Side-chain substitutions in a minibinder for aminoglycoside phosphotransferase

The target is an aminoglycoside phosphotransferase from Streptomyces.

Target sequence: MNDSAEQAHTADRLWREHRREPFPDSLRHGAFDGTDVWLLEWGMAGSLVRRLDHGGPLDAEDSALLRTGIDGLDRVIPGMGDGAAADYCRRLRRIAALAVGDTPAD

Starting binder sequence: SKARSSASYLESKEPGIALVLVIEPKTLEKLIFAVDLDTKEATQITKEEAEARLPAEQKYKDGLTAADKEALSKAVEAAQ

Folding the sequences together gives this model.
Amino acid sequence: MNDSAEQAHTADRLWREHRREPFPDSLRHGAFDGTDVWLLEWGMAGSLVRRLDHGGPLDAEDSALLRTGIDGLDRVIPGMGDGAAADYCRRLRRIAALAVGDTPAD
Amino acid sequence: SKARSSASYLESKEPGIALVLVIEPKTLEKLIFAVDLDTKEATQITKEEAEARLPAEQKYKDGLTAADKEALSKAVEAAQ
């Protein structure tokens, strides 16, 4: 099994676990640095469902939505410190990165 | 064309009602609609209203068909 298949398996497991976890109430109130995390996650959700639940390829629009979501998460995570809200966002970021197939490249 | 915004779909607590988030790619403006899957009527709602209509857990259920999503996209486009 190559690294790509293993990454896809990991993304699927994390996504299923993530979908069962309630959205943290602490994140509903505030934009962290102008970012509303609830809307940020919702903005990625359609693309994640298409990639991870339906097994379909991401088109350019979905990839752009996921990358935009990752950029938003990267803006807010540093300010959260350690805790359940940060863990929630870090997990979501990892799911999105795995789904888009992102390696450290432009 | 220029009207093709990105959309994300969620099922609401209410049977037959979907919630649609539309993100304008240039401005990043976010619009939220409630769409009746039977009548295809789309009504713009606030974020606060959408939060109240979602299940207590975030659920990105796979119960919406491709036909549902096409109908949702059309309904939202007509409402804009």

Every structure and binding effect described here is predicted by computation rather than measured.

Round 1 tests Pro25→Leu in a binder loop. All told, this variant is predicted to bind far more strongly, and it becomes the running best. Proline has no steady partner, whereas leucine rests against Glu61 and Leu65 on a target helix. Its longer side chain probably covers nonpolar surface that proline cannot reach.

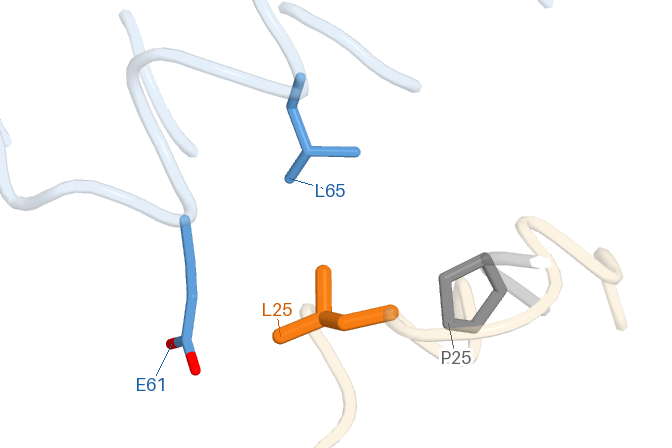
Pro25→Leu beside target Glu61 and Leu65, with the old side chain gray, the new one orange and target residues blue. Dashes in these pictures mark polar contacts in a single prediction; only those that persist from model to model count as bonds in the text.

Round 2 tests Leu21→Glu in the binder's second strand. For the binder carrying it, predicted association is strongly disfavored relative to the running best. Leucine lies against target Trp42, while the glutamate variant cannot be placed reliably. Burying a charge beside that aromatic ring is likely costly.

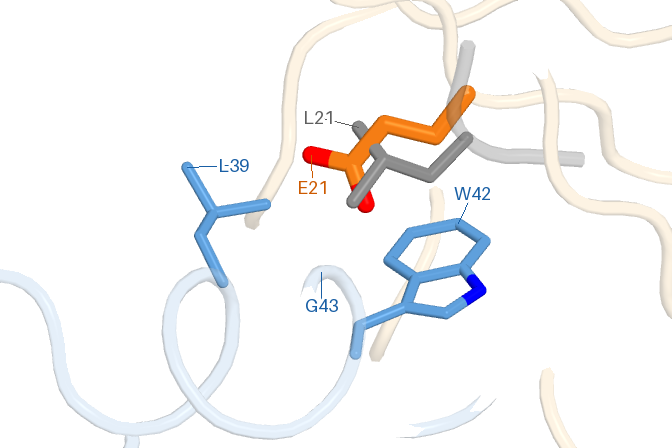
Leu21→Glu, laid onto the earlier pose, near target Leu39, Trp42 and Gly43.

Round 3 pairs Leu21→Arg with Glu51→Lys in the binder's first helix. After these substitutions, predicted affinity is much lower. Lys51 turns a like-charge encounter with target Asp36 into a salt bridge, and Arg21 still reaches target Trp42, but binder Ser8 loses its hydrogen bond to the backbone of target Gly46. The charge at position 21 is the likelier culprit, although the pair does not isolate it.

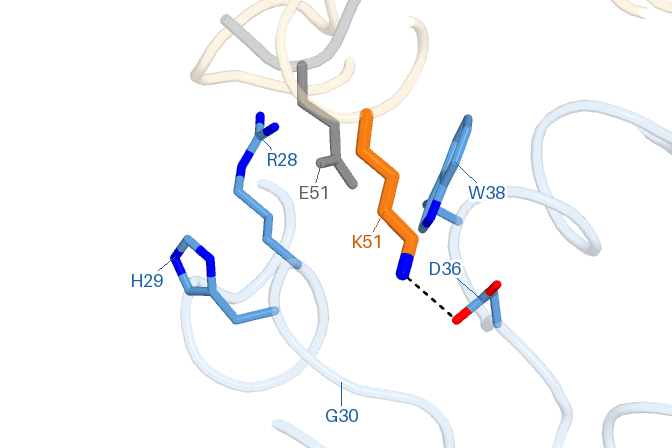
Glu51→Lys near target Arg28, His29, Asp36 and Trp38.

Round 4 brings Ile23→Met in the second strand and Gln58→Thr in a loop: a probable impairment of modelled binding. Methionine keeps contact with target Leu65 but not Gly43, and the shorter threonine loses glutamine's hydrogen bonds to target Arg28 and Trp38. Either loss could matter.

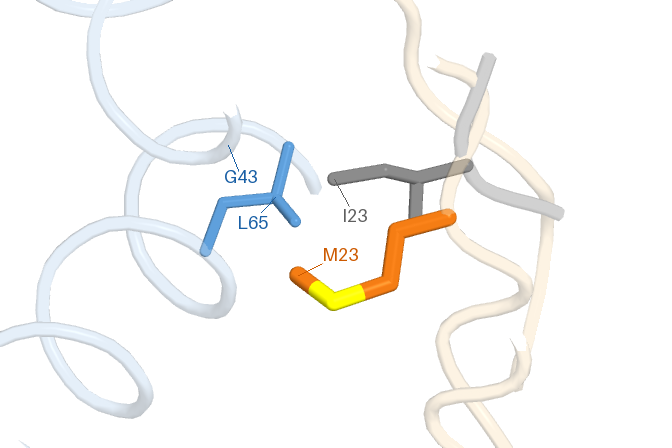
Ile23→Met near target Gly43 and Leu65.

Round 5 combines Glu51→Gln with the loop substitution Leu54→Tyr. All told, the variant is expected to bind about as well as the running best and is not kept. Both positions still touch target Trp38. Glutamine removes the like charge near target Asp36, yet the pair shows no net benefit.

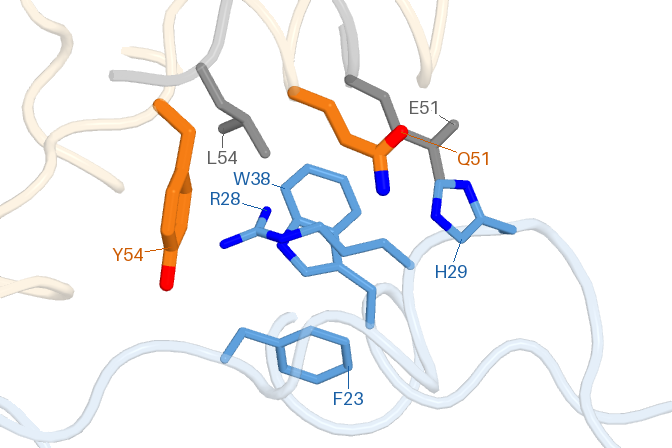
Glu51→Gln and Leu54→Tyr near target Phe23, Arg28, His29 and Trp38.

Round 6 tests Leu21→Phe. For this binder, computed association is disfavored relative to the running best. Phenylalanine reaches target Trp38 as well as Trp42, but binder Ser8 loses its packing and a backbone hydrogen bond with Trp42. Being hydrophobic is apparently not enough here, since the wider ring seems to disturb the neighboring fit.

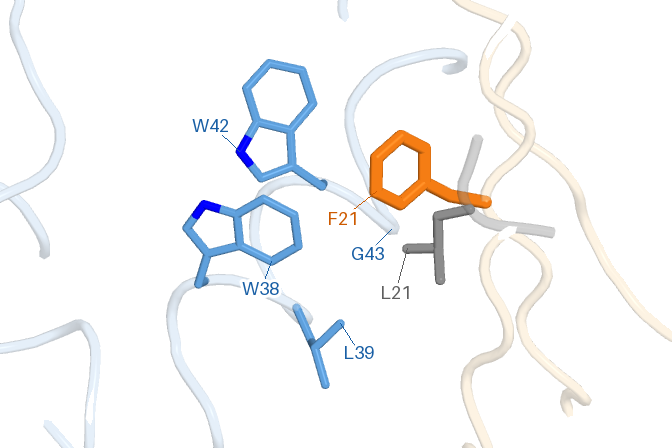
Leu21→Phe near target Trp38, Leu39, Trp42 and Gly43.

Round 7 combines Leu21→Lys and Ile23→Lys. After both, predicted affinity is far lower. Lys21 touches target Leu39 and Trp42, but Lys23 gives up isoleucine's contacts with target Gly43 and Leu65. The binder shifts, and its first strand loses bonds to target Glu61, Arg50 and Trp42. This face of the sheet appears to tolerate charge poorly.

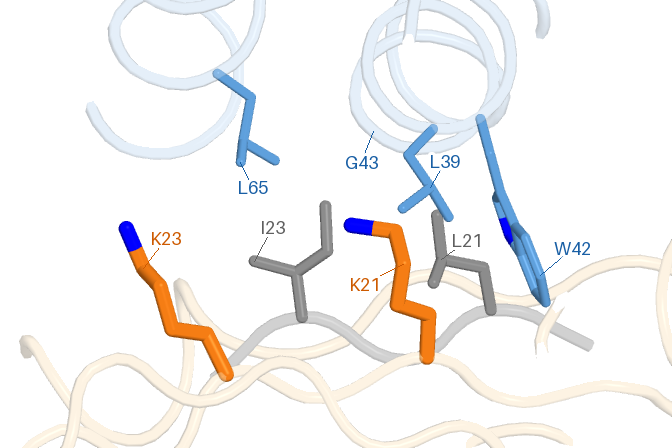
Leu21→Lys and Ile23→Lys near target Leu39, Trp42, Gly43 and Leu65.

Round 8 brings Ser8→Lys in the first strand and Leu19→Ile in the second: binding is predicted to suffer. Serine hydrogen bonds to the backbone of target Trp42 and Gly46, whereas lysine only grazes them in a shifted pose. Ile19 keeps its contact with Trp42, which points tentatively to the loss of the small, close-fitting serine.

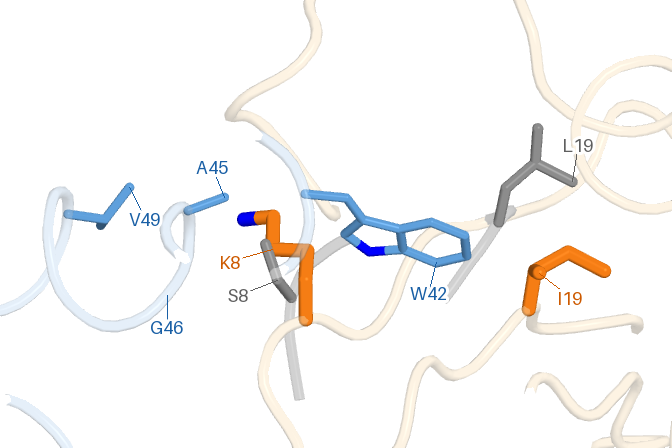
Ser8→Lys and Leu19→Ile near target Trp42, Ala45, Gly46 and Val49.

Round 9 pairs Glu51→Leu with Tyr60→Lys in a loop. All told, the variant is predicted to bind more strongly, and both substitutions join the running best. Leu51 removes the like charge near target Asp36 and lies against target Arg28 and His29 as well as Trp38. Lys60 trades contacts with target Trp42 and Ala45 for others, including hydrogen bonds to target Tyr88 and the Glu21 backbone. This round alone cannot divide the credit.

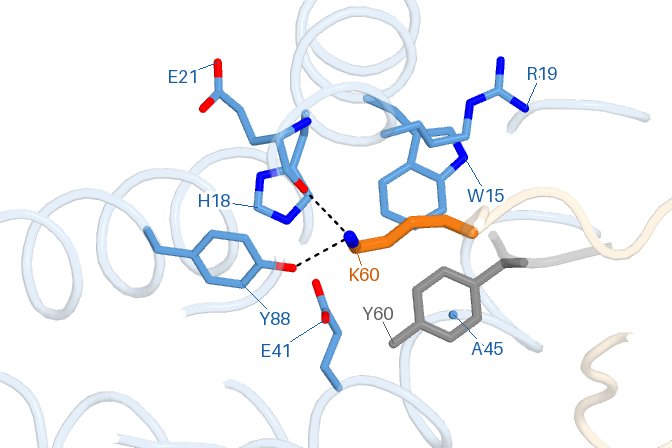
Tyr60→Lys among target Trp15, His18, Arg19, Glu21, Glu41 and Tyr88.

Round 10 combines Leu21→Lys and Leu54→Glu. For the binder carrying them, modelled association is heavily disfavored relative to the running best. Leucines that touch target Trp42 and Trp38, respectively, both become charged, and no dependable binding arrangement emerges. Lost nonpolar cover for the tryptophans is a plausible cause.

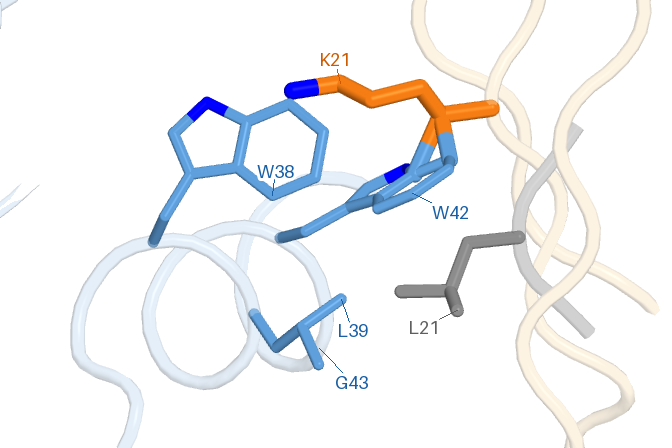
Leu21→Lys near target Trp38, Leu39, Trp42 and Gly43.

Round 11 tests Tyr9→His in the first strand with Lys61→Ala in a binder loop. After these substitutions, computed affinity is lower. Position 9 only brushes target Trp42 either way, and Ala61 exchanges a marginal contact with target Arg19 for packing against Ala45. Binder Ser8 loses its packing with Trp42, but the contacts offer no clear explanation.

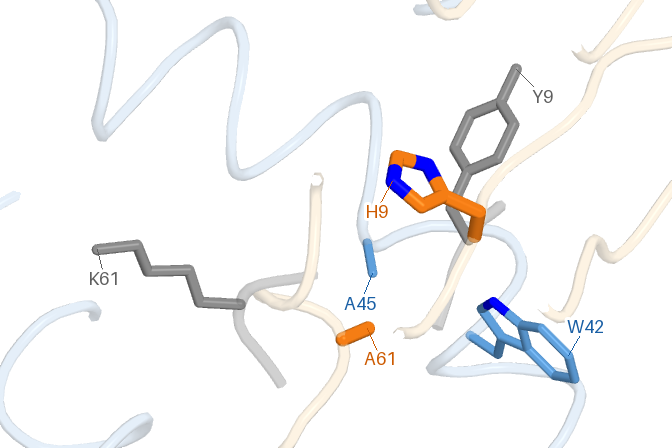
Lys61→Ala and Tyr9→His near target Trp42 and Ala45, with the old binder laid onto the new pose.

Round 12 brings Leu10→Tyr in the first strand and Leu54→Trp: a probable wash for predicted binding, so neither is kept. Tyr10 largely loses leucine's contact with target Trp42, while Trp54 reaches that ring in addition to target Trp38. The loss and the gain may cancel.

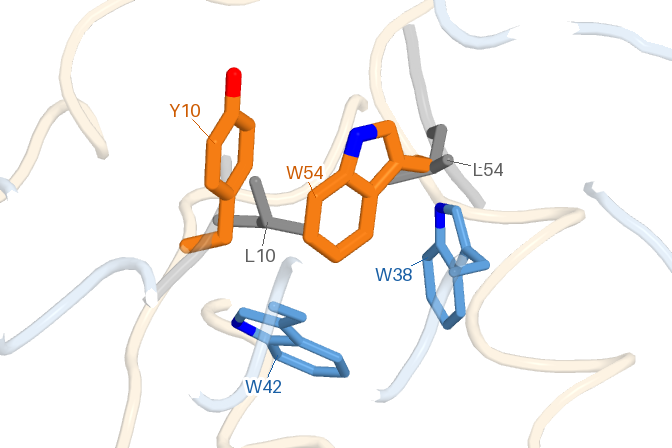
Leu54→Trp and Leu10→Tyr near target Trp38 and Trp42.

Round 13 pairs Ala7→Phe in the first strand with the reversion Lys60→Tyr. All told, the variant is predicted to bind far more strongly and becomes the running best. Tyrosine lies against target Trp15, Glu41, Trp42 and Ala45, hydrogen bonding to Glu41 and, through its backbone, to target Arg19. Binder Ser8 regains its backbone hydrogen bond to Trp42. Phe7 simply keeps alanine's backbone bond to target Arg50, so its contacts reveal no role for the new ring.

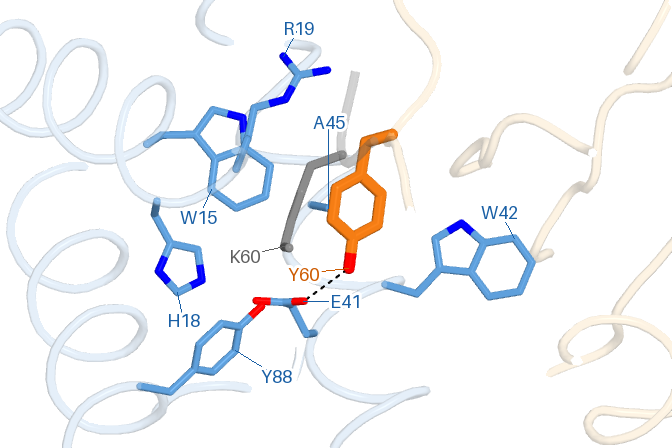
Lys60→Tyr among target Trp15, Arg19, Glu41, Trp42 and Ala45.

Round 14 combines Tyr9→Lys with Leu28→Glu in the binder's third strand. For this binder, predicted association is strongly disfavored relative to the running best. Both original residues have only marginal contacts; Lys9 has no steady one, and Glu28 meets target Thr68. The harm may be indirect, since binder Arg4 loses its salt bridge to target Glu61, and binder Ser6 and Phe7 lose hydrogen bonds to target Arg50.

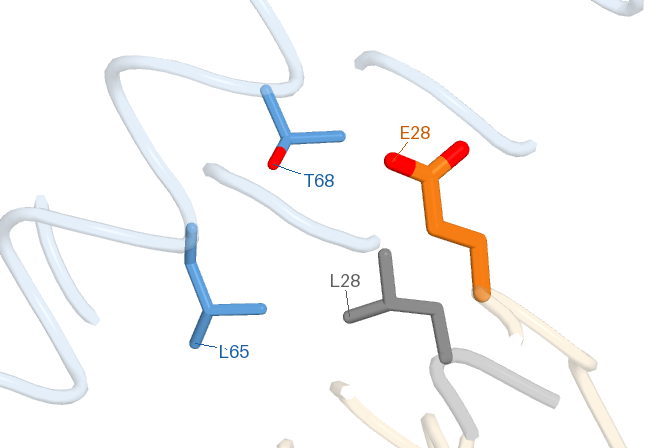
Leu28→Glu near target Leu65 and Thr68.

Round 15 tests Leu10→Phe. After this substitution, expected affinity is much lower. Leucine touches target Trp38 and Trp42, whereas phenylalanine meets Trp42, Ala45 and Gly46. The binder moves, and its Ser8 loses both packing and hydrogen bonds with Trp42, which probably accounts for the drop. Ring size alone is an incomplete explanation, because tyrosine here is tolerated alongside Trp54 in round 12.

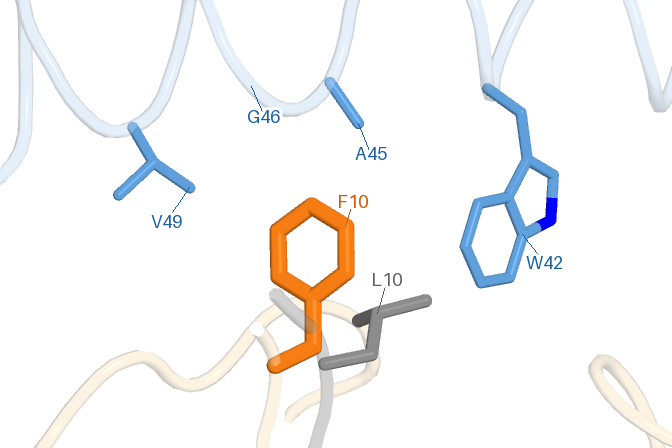
Leu10→Phe near target Trp42, Ala45, Gly46 and Val49, with the old binder laid onto the new pose.

Round 16 brings Tyr9→His and, in the first helix, Ala50→Val: a probable wash in computed binding, leaving the running best in place. Position 9 stays marginal. Valine reaches target Trp38 and Trp42 where alanine only skims Trp38, but binder Leu19 loses its contact with Trp42, perhaps offsetting the gain.

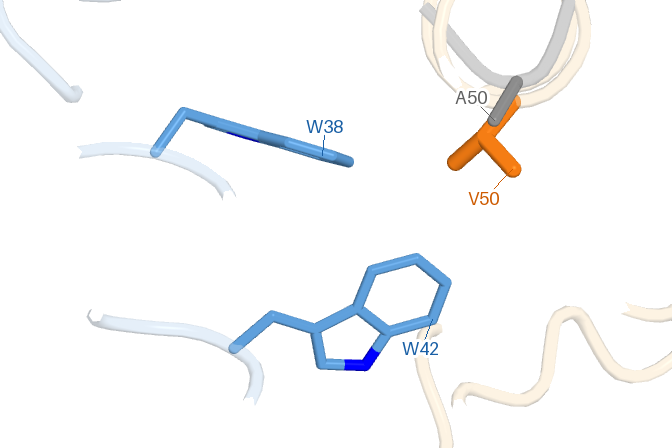
Ala50→Val near target Trp38 and Trp42.

Round 17 tests Tyr60→Lys alone. All told, this variant is predicted to bind more weakly. Lysine forms a salt bridge with target Glu41 and hydrogen bonds to target Glu21 and Tyr88, but these apparently fail to replace the ring's packing against target Trp15, Trp42 and Ala45. This suggests that Glu51→Leu supplies the gain in round 9.

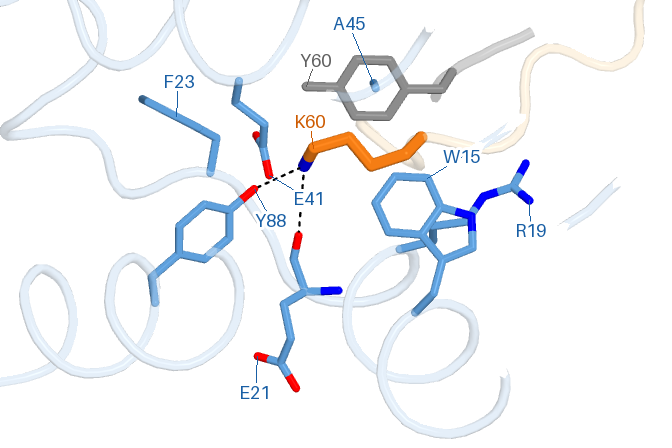
Tyr60→Lys among target Trp15, Arg19, Glu21, Glu41, Ala45 and Tyr88.

Round 18 pairs Leu54→Gln with Tyr60→Lys. For the binder carrying both, predicted association is disfavored relative to the running best. Gln54 hydrogen bonds to target Trp38, which leucine only brushes in this design, but Lys60 finds no steady partner. The new bond seems unable to compensate for the missing tyrosine.

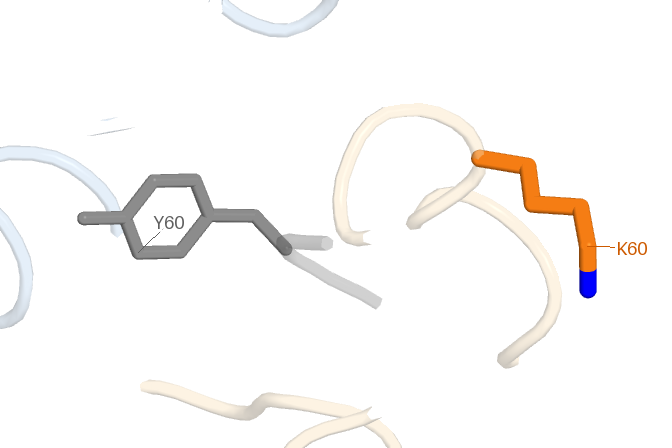
Tyr60→Lys, with the old binder laid onto the new pose and no target residue near enough to be drawn.

The overall best is the design from round 13. It differs from the start by Ala7→Phe, Pro25→Leu and Glu51→Leu, and it is predicted to bind far more strongly, with a confidently modelled interface.

Final binder sequence: SKARSSFSYLESKEPGIALVLVIELKTLEKLIFAVDLDTKEATQITKEEALARLPAEQKYKDGLTAADKEALSKAVEAAQ

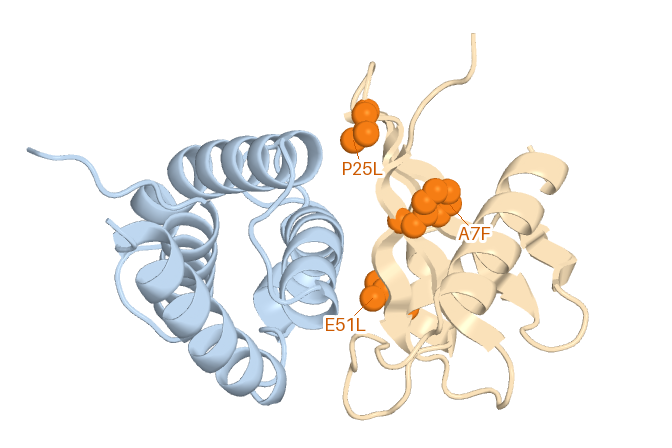
The final complex, with the target pale blue, the binder pale orange and the side chains that differ from the start as orange spheres.

For this target, the predictions favor an aliphatic binder surface around target Trp42 and Trp38, supplied by Leu10, Leu19, Leu21, Ile32 and Leu51, with binder Ile23 and Leu25 extending it to target Leu65. They also favor a small hydrogen-bonding serine at binder position 8, close to the target backbone, and an aromatic tyrosine at position 60. Polar contacts complete the interface: binder Ser6 and the Phe7 backbone bond to target Arg50, binder Gln58 bonds to target Arg28 and Trp38, and binder Arg4, Lys47, Asp62 and Lys69 form salt bridges with target Glu61, Asp36, Arg19 and Asp53, respectively.

The predictions most consistently disfavor a charge of either sign at binder position 21. They also disfavor phenylalanine at 10 or 21 and lysine in place of Tyr60, and paired substitutions cast suspicion on charges at 8, 9, 23 and 28. An added contact is worth little in these models if it loosens the hold of the binder's first strand on the target.